# Changing a minibinder against a Bacillota transcriptional regulator

A tyrosine stood out at this site, one of several on the target's helices, lying against the third helix of the 64-residue starting minibinder. The target was a predicted transcriptional regulator from Bacillota, or possibly one domain of it.

Target sequence: MKYDLTKKITKGARRTLDAFFNSMLELLSNKSFEEITVNELCQQSNYPRATFYNYFDDKYDLLNYCWYSLAQQIHLEEYRDLDSEESLYIFFDRMYDLIAAHQDTIQHILKFNSGENLLLSYFRIYMNTQMQEIFHQCSCRERYKIPYEIIAEHYCNTILLILEWSFLKKNGCSKVQAHEYLKYLLKSL

Starting binder: MVEEAKEIADKAIKSGTPEDLEEAAQKVMEIIRENAHASSATLYKLYHKYFKLKRLSEQAKKSQ

Structure prediction before any mutation:
């Protein structure tokens, strides 16, 4: 990515980045990522191609920026100050709230991008990494009779299952119910 | 850690073989795991390099 996100973002750059972010999400809601072109992103955002290439090398850079934007809402930098259970439920609640805020968009994106969805791959890898860190540093890891890596993957899969049940199954559930289901399933440890 | 990941990625991209690209992707993933508490902006840079290496590795395999 040509634009350095670790530095202060100007108001003009923010508007441009937001426009491309929203254009990517809208196009992903209507077609697969493979079918999306830079020309379409520019037409949708009302910016010329030269402006796109000032910020991004290609559509994959823009997709990675979309992940960055979403990840800022769920990232938990203070894991060190919390035990593993507190960290887990704060992380789950942030993910639930993010998906709930964008539920229709996410459902449409998954409809057209059910196969190889790079955004979902970012979520899966990010989640696995965070869960491994939580259980690696947790004093309770010594109570488990299996490697903490397996426990972390179990927690990731259970969280994804509950999120899918909450938002993608026709039955659905409230946030309170989702939290209670998560607690019930993870008590088996 | 971002500089280390950049050096690893740049070397593998210059080589271009699927084996070197995949090995580099694994090394970047190890850096990500070691730095899970880093800022979102820092992790963004590491994820960007990881997924680019994986994509290039897959493309290189299809060219064989």
């Amino acid at each position: 990515m040509k634009y350095d996100l670790t530095k202060k973002i100007t108001k003009g750059a923010r508007r441009t980045l937001d426009a491309f972010f929203n254009s990517m999400l809208e196009l992903l809601s209507n077609k697969s990522f493979e079918e999306i072109t830079v020309n379409e992103l520019c037409q949708q955002s009302n910016y010329p191609r030269a402006t796109f290439y000032n910020y991004f090398d290609d559509k994959y850079d823009l997709l990675n920026y979309c992940w960055y934007s979403l990840a800022q809402q769920i990232h938990l930098e203070e894991y060190r100050d919390l035990d593993s259970e507190e960290s887990l439920y704060i992380f789950f609640d942030r993910m639930y709230d993010l998906i709930a805020a964008h539920q229709d968009t996410i459902q449409h994106i998954l409809k057209f991008n059910s196969g190889e969805n790079l955004l979902l791959s970012y979520f899966r890898i990010y989640m696995n990494t965070q869960m491994q860190e939580i259980f690696h540093q947790c004093s309770c890891r010594e109570r488990y009779k299996i490697p903490y890596e397996i426990i972390a993957e179990h927690y990731c899969n259970t969280i994804l299952l509950i999120l899918e049940w909450s938002f993608l199954k026709k039955n659905g559930c409230s946030k309170v119910q989702a939290h209670e289901y998560l607690k019930y399933l993870l008590k088996s440890l | 850690m971002v500089e280390e990941a950049k050096e690893i990625a740049d070397k593998a991209i210059k080589s271009g073989t699927p084996e070197d690209l995949e090995e580099a992707a694994q090394k970047v993933m190890e850096i990500i795991r070691e730095n899970a508490h880093a800022s979102s902006a820092t992790l963004y840079k590491l994820y960007h390099k990881y997924f680019k290496l994986k994509r290039l590795s897959e493309q290189a395999k299809k060219s064989q």

The tyrosine was target Tyr68, touched by binder Ala41 and Tyr44. Every structure and every effect on binding here was computed, and none was measured.

## 1. H48T

The predicted verdict on H48T was neutral, so the starting design stayed. Binder His48 had hydrogen-bonded to target Asp61 and the Met1 backbone and rested against Asn64, whereas threonine only grazed them. Binder Tyr47 gained contact with target Ile125 and a hydrogen bond to Thr129, which may have offset the loss.

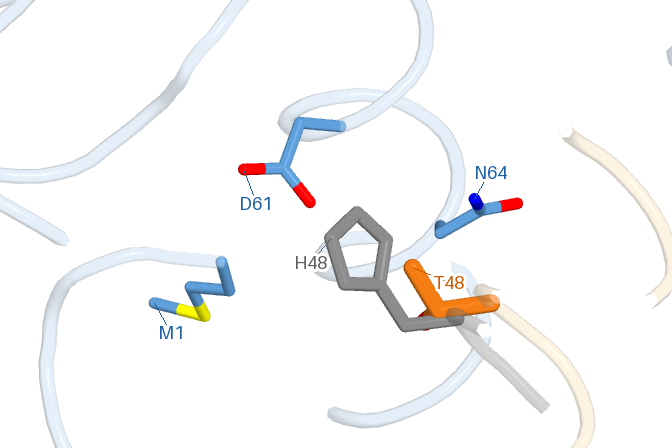
H48T, with the old side chain in gray, the new one in orange, and target Met1, Asp61 and Asn64 in blue. Throughout, dashed lines are the polar contacts of just the one model drawn; the discussion ignores those that don't recur across predictions.

## 2. R33K

Built from the starting design, R33K was predicted to be neither stronger nor weaker and was not kept. Binder Arg33, on helix 2, had only brushed target Thr129, Gln132 and Glu133, and lysine found no lasting partner. Exchanging positive side chains at such a loose contact probably mattered little.

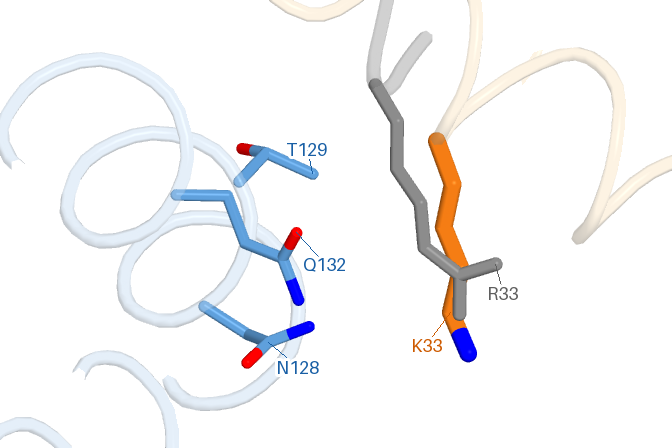
R33K beside target Asn128, Thr129 and Gln132.

## 3. R33L+Y44H

Versus the starting design, R33L+Y44H was predicted to bind better and became the best design so far. On helix 3, binder Tyr44 had lain against target Met1, Leu5, Asn64, Tyr65 and Tyr68. The smaller histidine kept Leu5, Asn64 and Tyr68 and added a hydrogen bond to target Tyr122.

Binder Leu33 remained peripheral, while binder Ser40 gained a hydrogen bond to target Gln72. A compact polar ring may suit the partly polar surroundings of position 44, but neither change was tested alone.

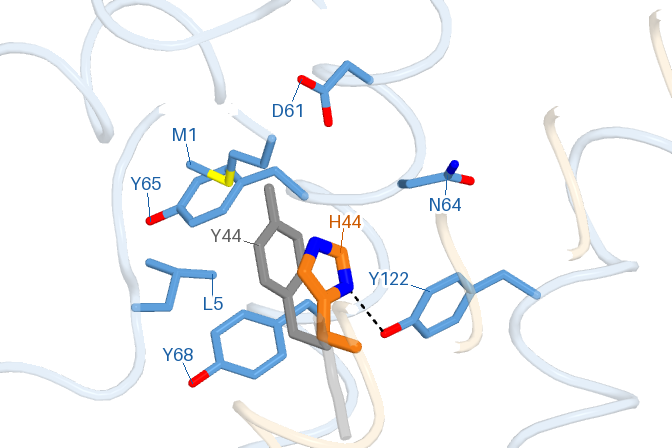
Y44H among target Leu5, Asn64, Tyr65, Tyr68 and Tyr122.

## 4. A36G+Y47G

With A36G+Y47G, predicted affinity worsened sharply, and the pair was dropped. Binder Ala36, in the loop before helix 3, had touched target Thr129 and Glu133. Binder Tyr47 had covered target Tyr122, Ile125 and Tyr126 and hydrogen-bonded to Thr129. The new design could not be placed reliably on the target. Glycine removes packing surface and loosens the backbone, so either change could have been responsible.

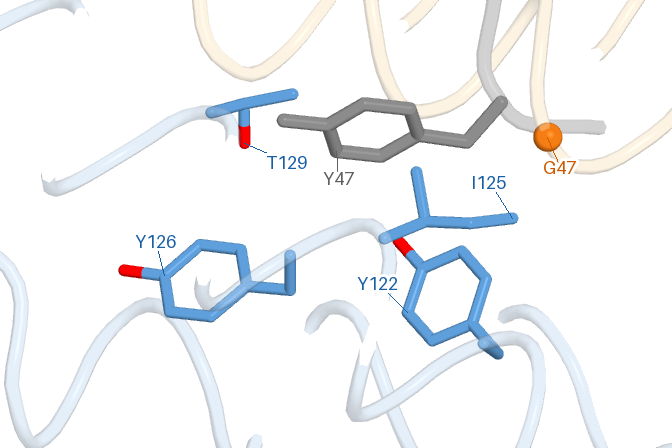
Y47G with target Tyr122, Ile125, Tyr126 and Thr129.

## 5. L43K

Modelling of L43K indicated improved binding, and the change was carried forward. On helix 3, binder Leu43 had scarcely reached target Thr129 and Gln130. Lysine formed a salt bridge with target Glu133 and a hydrogen bond to Tyr79, which apparently outweighed the nearby positive charge of target Arg80.

The binder also shifted. Its Met29 moved from target Ile125 to Thr129, its Leu33 settled against target Glu133 and His136, and its His44 lost the bond to target Tyr122. Some of the gain may have come from this new seating.

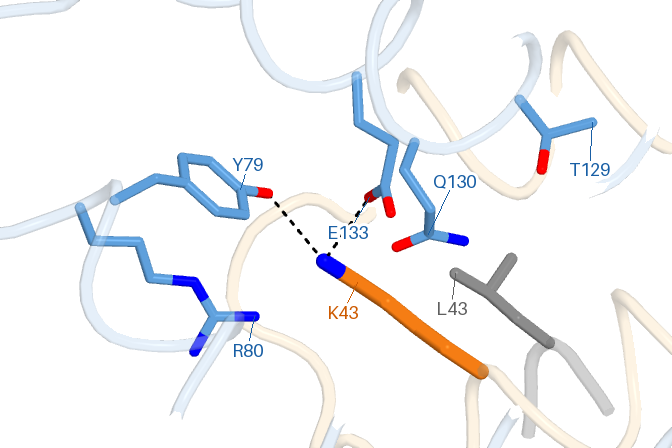
L43K near target Tyr79, Arg80 and Glu133.

## 6. H37W+Y47L

The computed verdict on H37W+Y47L was a large loss, and the design was set aside. In the loop, binder His37 had skimmed target Arg80, while tryptophan lay against it and hydrogen-bonded to target Gln137. Binder Tyr47, which now touched target Thr129 and Gln130, had been hydrogen-bonded to Glu133. Leucine touched target Tyr126 and Thr129 but had no hydroxyl for that bond.

Hydrogen bonds from binder Ala36 to target Arg80 and from binder Lys43 to target Tyr79 also disappeared. The new packing seemingly could not replace these polar links.

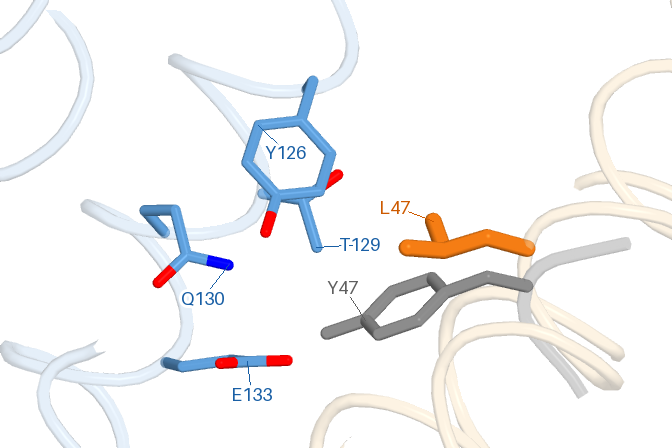
Y47L with target Tyr126, Thr129, Gln130 and Glu133.

## 7. A41M+Y50T

Built from the best design so far, A41M+Y50T was predicted to be a much weaker binder and was discarded. Both positions lay on helix 3. Binder Ala41 had sat against target Leu5 and Thr6, and methionine also reached Tyr68. Binder Tyr50 had rested on target Thr129, whereas threonine made no stable contact.

Binder His44 lost target Leu5, and hydrogen bonds to target Tyr79 and Arg80 were lost too. Crowding by methionine or removal of the aromatic ring could each explain the result.

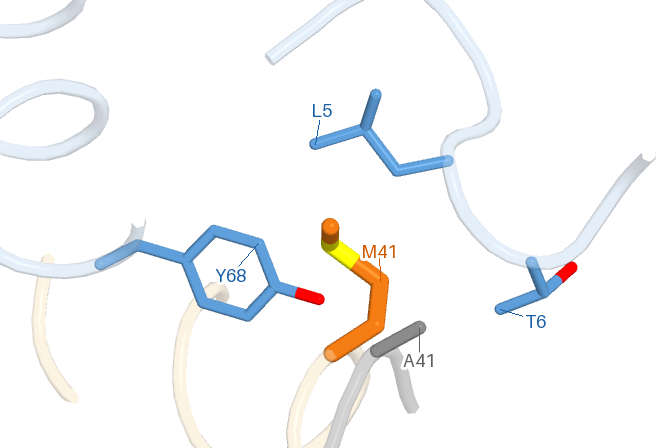
A41M beside target Leu5, Thr6 and Tyr68.

## 8. L33H+H44F

Versus the best design so far, L33H+H44F was expected to bind worse and was not kept. Binder His33 retained leucine's contact with target His136 but lost Glu133. Binder Phe44 kept histidine's neighbours and added target Met1 and Tyr65. Meanwhile, binder Ala36 and Lys43 lost their hydrogen bonds to target Arg80 and Tyr79, respectively. The larger ring may have nudged the binder off these partners, although L33H could also have contributed.

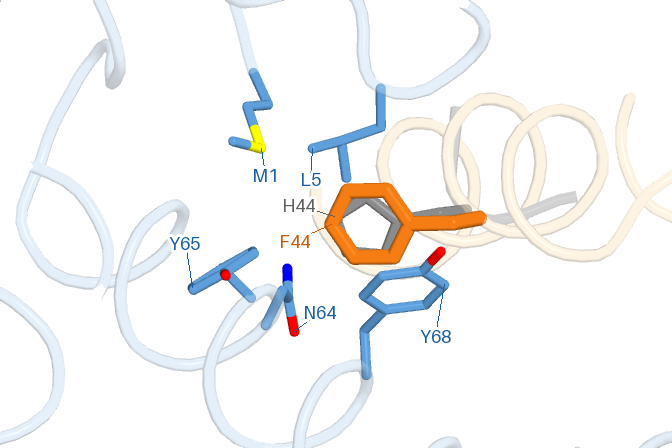
H44F among target Met1, Leu5, Asn64, Tyr65 and Tyr68.

## 9. H44Y+Y47Q

With H44Y+Y47Q, computed affinity worsened, so neither change was kept. The restored binder Tyr44 added contacts with target Met1 and Tyr65, including a hydrogen bond to the Tyr65 backbone. Binder Gln47 held target Thr129 but gave up Gln130 and the bond to Glu133, and binder Lys43 again let go of target Tyr79. As in design 8, broader contact at position 44 came with polar losses elsewhere, though the two changes could not be separated.

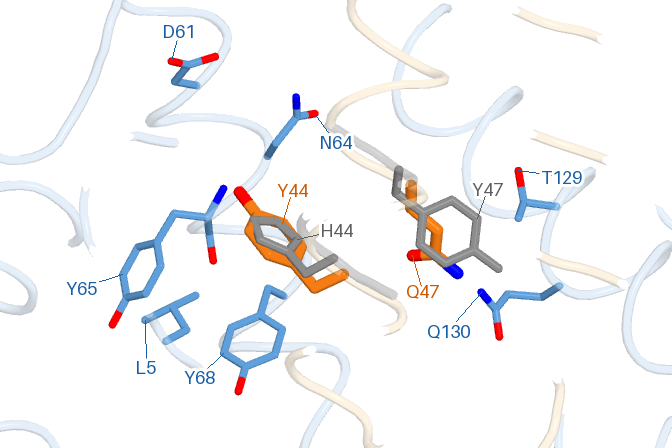
H44Y+Y47Q with target Leu5, Asn64, Tyr65, Tyr68, Thr129 and Gln130.

## 10. H37W+K45H

Modelling of H37W+K45H indicated improved binding, making this the best design so far. Binder Trp37 leaned on target Arg80, which histidine had hardly reached, and a broad indole ring generally suits arginine. On helix 3, binder Lys45 had formed a salt bridge with target Asp4. Histidine instead nestled against Asp4 and Leu5 and hydrogen-bonded to the Leu5 backbone.

Neither change could claim the gain alone. However, H37W also appeared in design 6, which suggested that Y47L had been the main liability there.

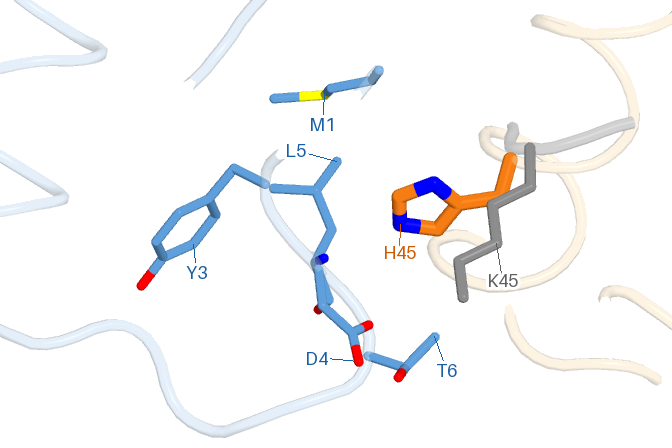
K45H beside target Met1, Tyr3, Asp4, Leu5 and Thr6.

## 11. L33F

The predicted verdict on L33F was neutral, and leucine stayed. Binder Phe33 kept target Glu133 and His136, added Gln132, and made a backbone hydrogen bond to Gln137. Binder Lys43 lost its bond to target Tyr79, so the gains and the loss may have cancelled.

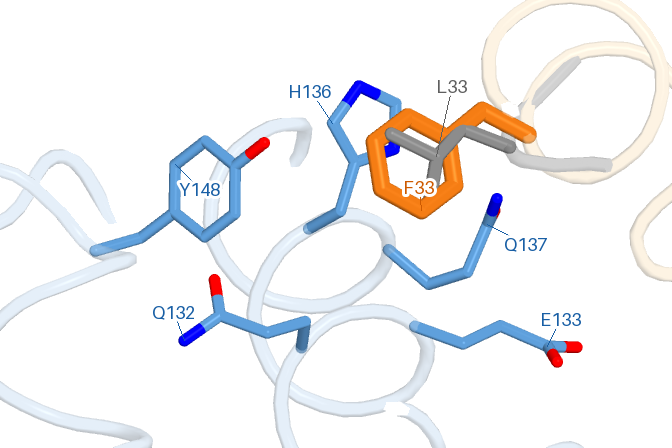
L33F near target Gln132, Glu133, His136 and Gln137.

## 12. K43R+R55E

Built from the best design so far, K43R+R55E was computed to be far weaker and was dropped. Binder Lys43 had linked target Tyr79 and Glu133, while binder Arg55, further along helix 3, had formed a salt bridge with target Asp58 and touched Tyr60. No dependable arrangement emerged for the new complex, so any explanation was tentative. Glutamate might be repelled by Asp58, and the bulkier arginine might fit poorly beside target Arg80.

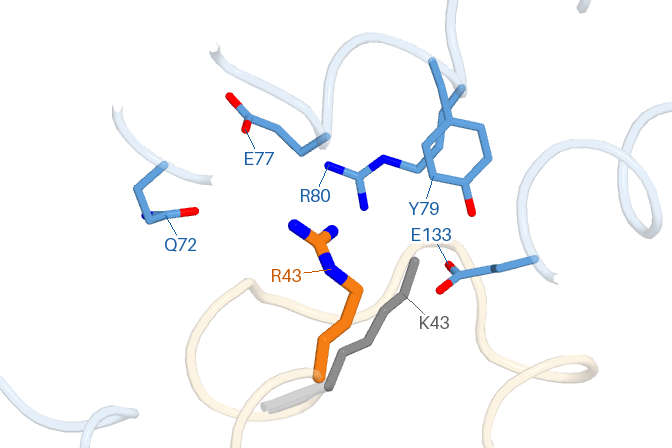
K43R laid onto the earlier design's pose, with target Tyr79, Arg80 and Glu133.

## 13. A36P+Y47F

Versus the best design so far, A36P+Y47F was predicted to bind far worse and was discarded. Binder Ala36 had made a backbone hydrogen bond to target Arg80 and touched Gln137, whereas proline touched Glu133 instead. Binder Ala38 also lost its backbone bond to Arg80, suggesting that the rigid proline reshaped the loop.

Lacking tyrosine's hydroxyl, binder Phe47 lost the bond to target Glu133 and moved from Gln130 to Tyr126 and Thr129. Either disruption could have been costly.

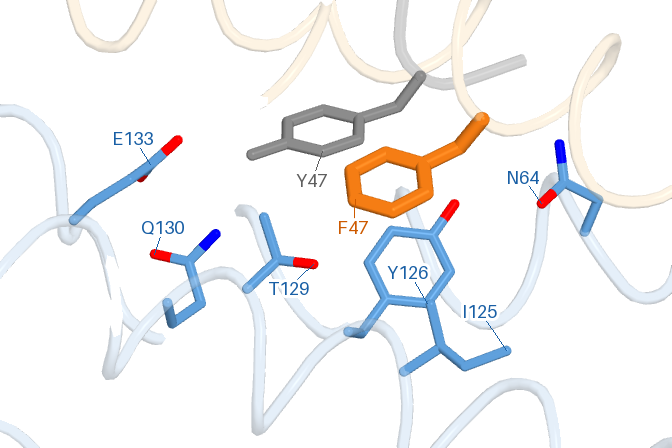
Y47F with target Tyr126, Thr129, Gln130 and Glu133.

## 14. I32N+L33R

With I32N+L33R, predicted affinity was maintained, and the pair was not adopted. On helix 2, binder Asn32 turned isoleucine's glancing contact with target Glu133 into a hydrogen bond, while binder Arg33 lost Glu133 and kept His136. Binder Tyr47 and Phe51 picked up target Tyr126 and Tyr122, but hydrogen bonds to target Gln72 and Tyr79 vanished. The exchange appeared roughly even.

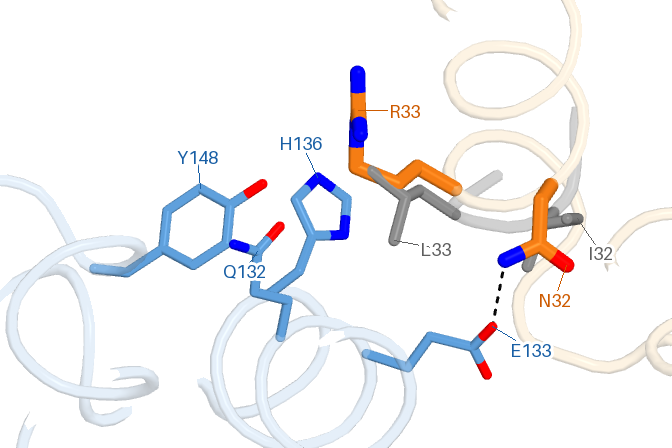
I32N+L33R near target Gln132, Glu133, His136 and Tyr148.

## 15. H48N

Modelling of H48N indicated improved binding, and the change was kept. Binder His48 had hydrogen-bonded to target Asp57, Asp61 and the Met1 backbone. Asparagine bonded to target Asp61 and Asn64. Its amide can both donate and accept hydrogen bonds, so a better geometric fit may have mattered more than the partners lost. Threonine had hardly reached these residues in design 1, though in a different binder background.

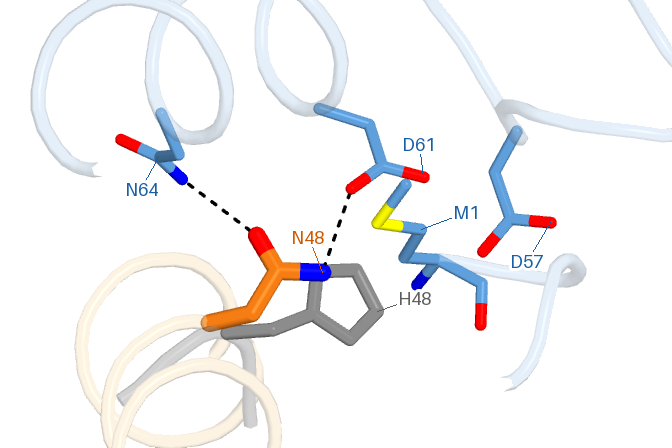
H48N with target Met1, Asp57, Asp61 and Asn64.

## The resulting binder

Design 15 was the best overall. It carried R33L+H37W+L43K+Y44H+K45H+H48N and was predicted to bind far better than the starting design, with a confidently modelled interface.

Final binder: MVEEAKEIADKAIKSGTPEDLEEAAQKVMEIILENAWASSATKHHLYNKYFKLKRLSEQAKKSQ

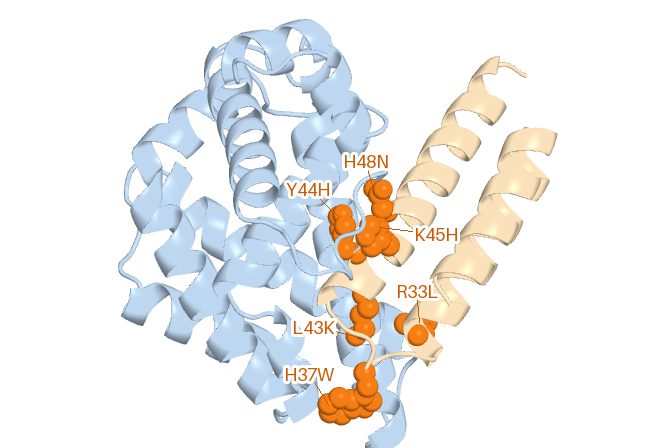
The whole final complex, with the target in pale blue, the binder in pale orange, and side chains that differ from the start as orange spheres.

## What this target wants

The predictions favored an interface carried by binder helix 3 and the loop before it. The clearest evidence, from single changes, supported lysine at binder position 43, reaching target Glu133 and Tyr79, and a small amide at 48, reaching target Asp61 and Asn64.

Paired changes gave less certain support to the rest. Histidines at binder positions 44 and 45 and a small alanine at 41 suited the patch around target Leu5. Binder Tyr47 offered both a ring for packing and a hydroxyl for target Glu133, and every design that replaced it fared worse. In the binder's loop, Trp37 and the backbone of residues 36 to 38 held target Arg80. Binder Arg55 supplied a positive charge for target Asp58, and binder Phe51, never varied, covered target Ile125, Tyr126 and Thr129. Binder position 33 tolerated several side chains.

With the same caution about paired changes, the predictions argued against these in the binder: glycine or proline at 36, extra bulk at 41, arginine at 43, larger rings at 44, removal of Tyr47 or Tyr50, and a negative charge at 55.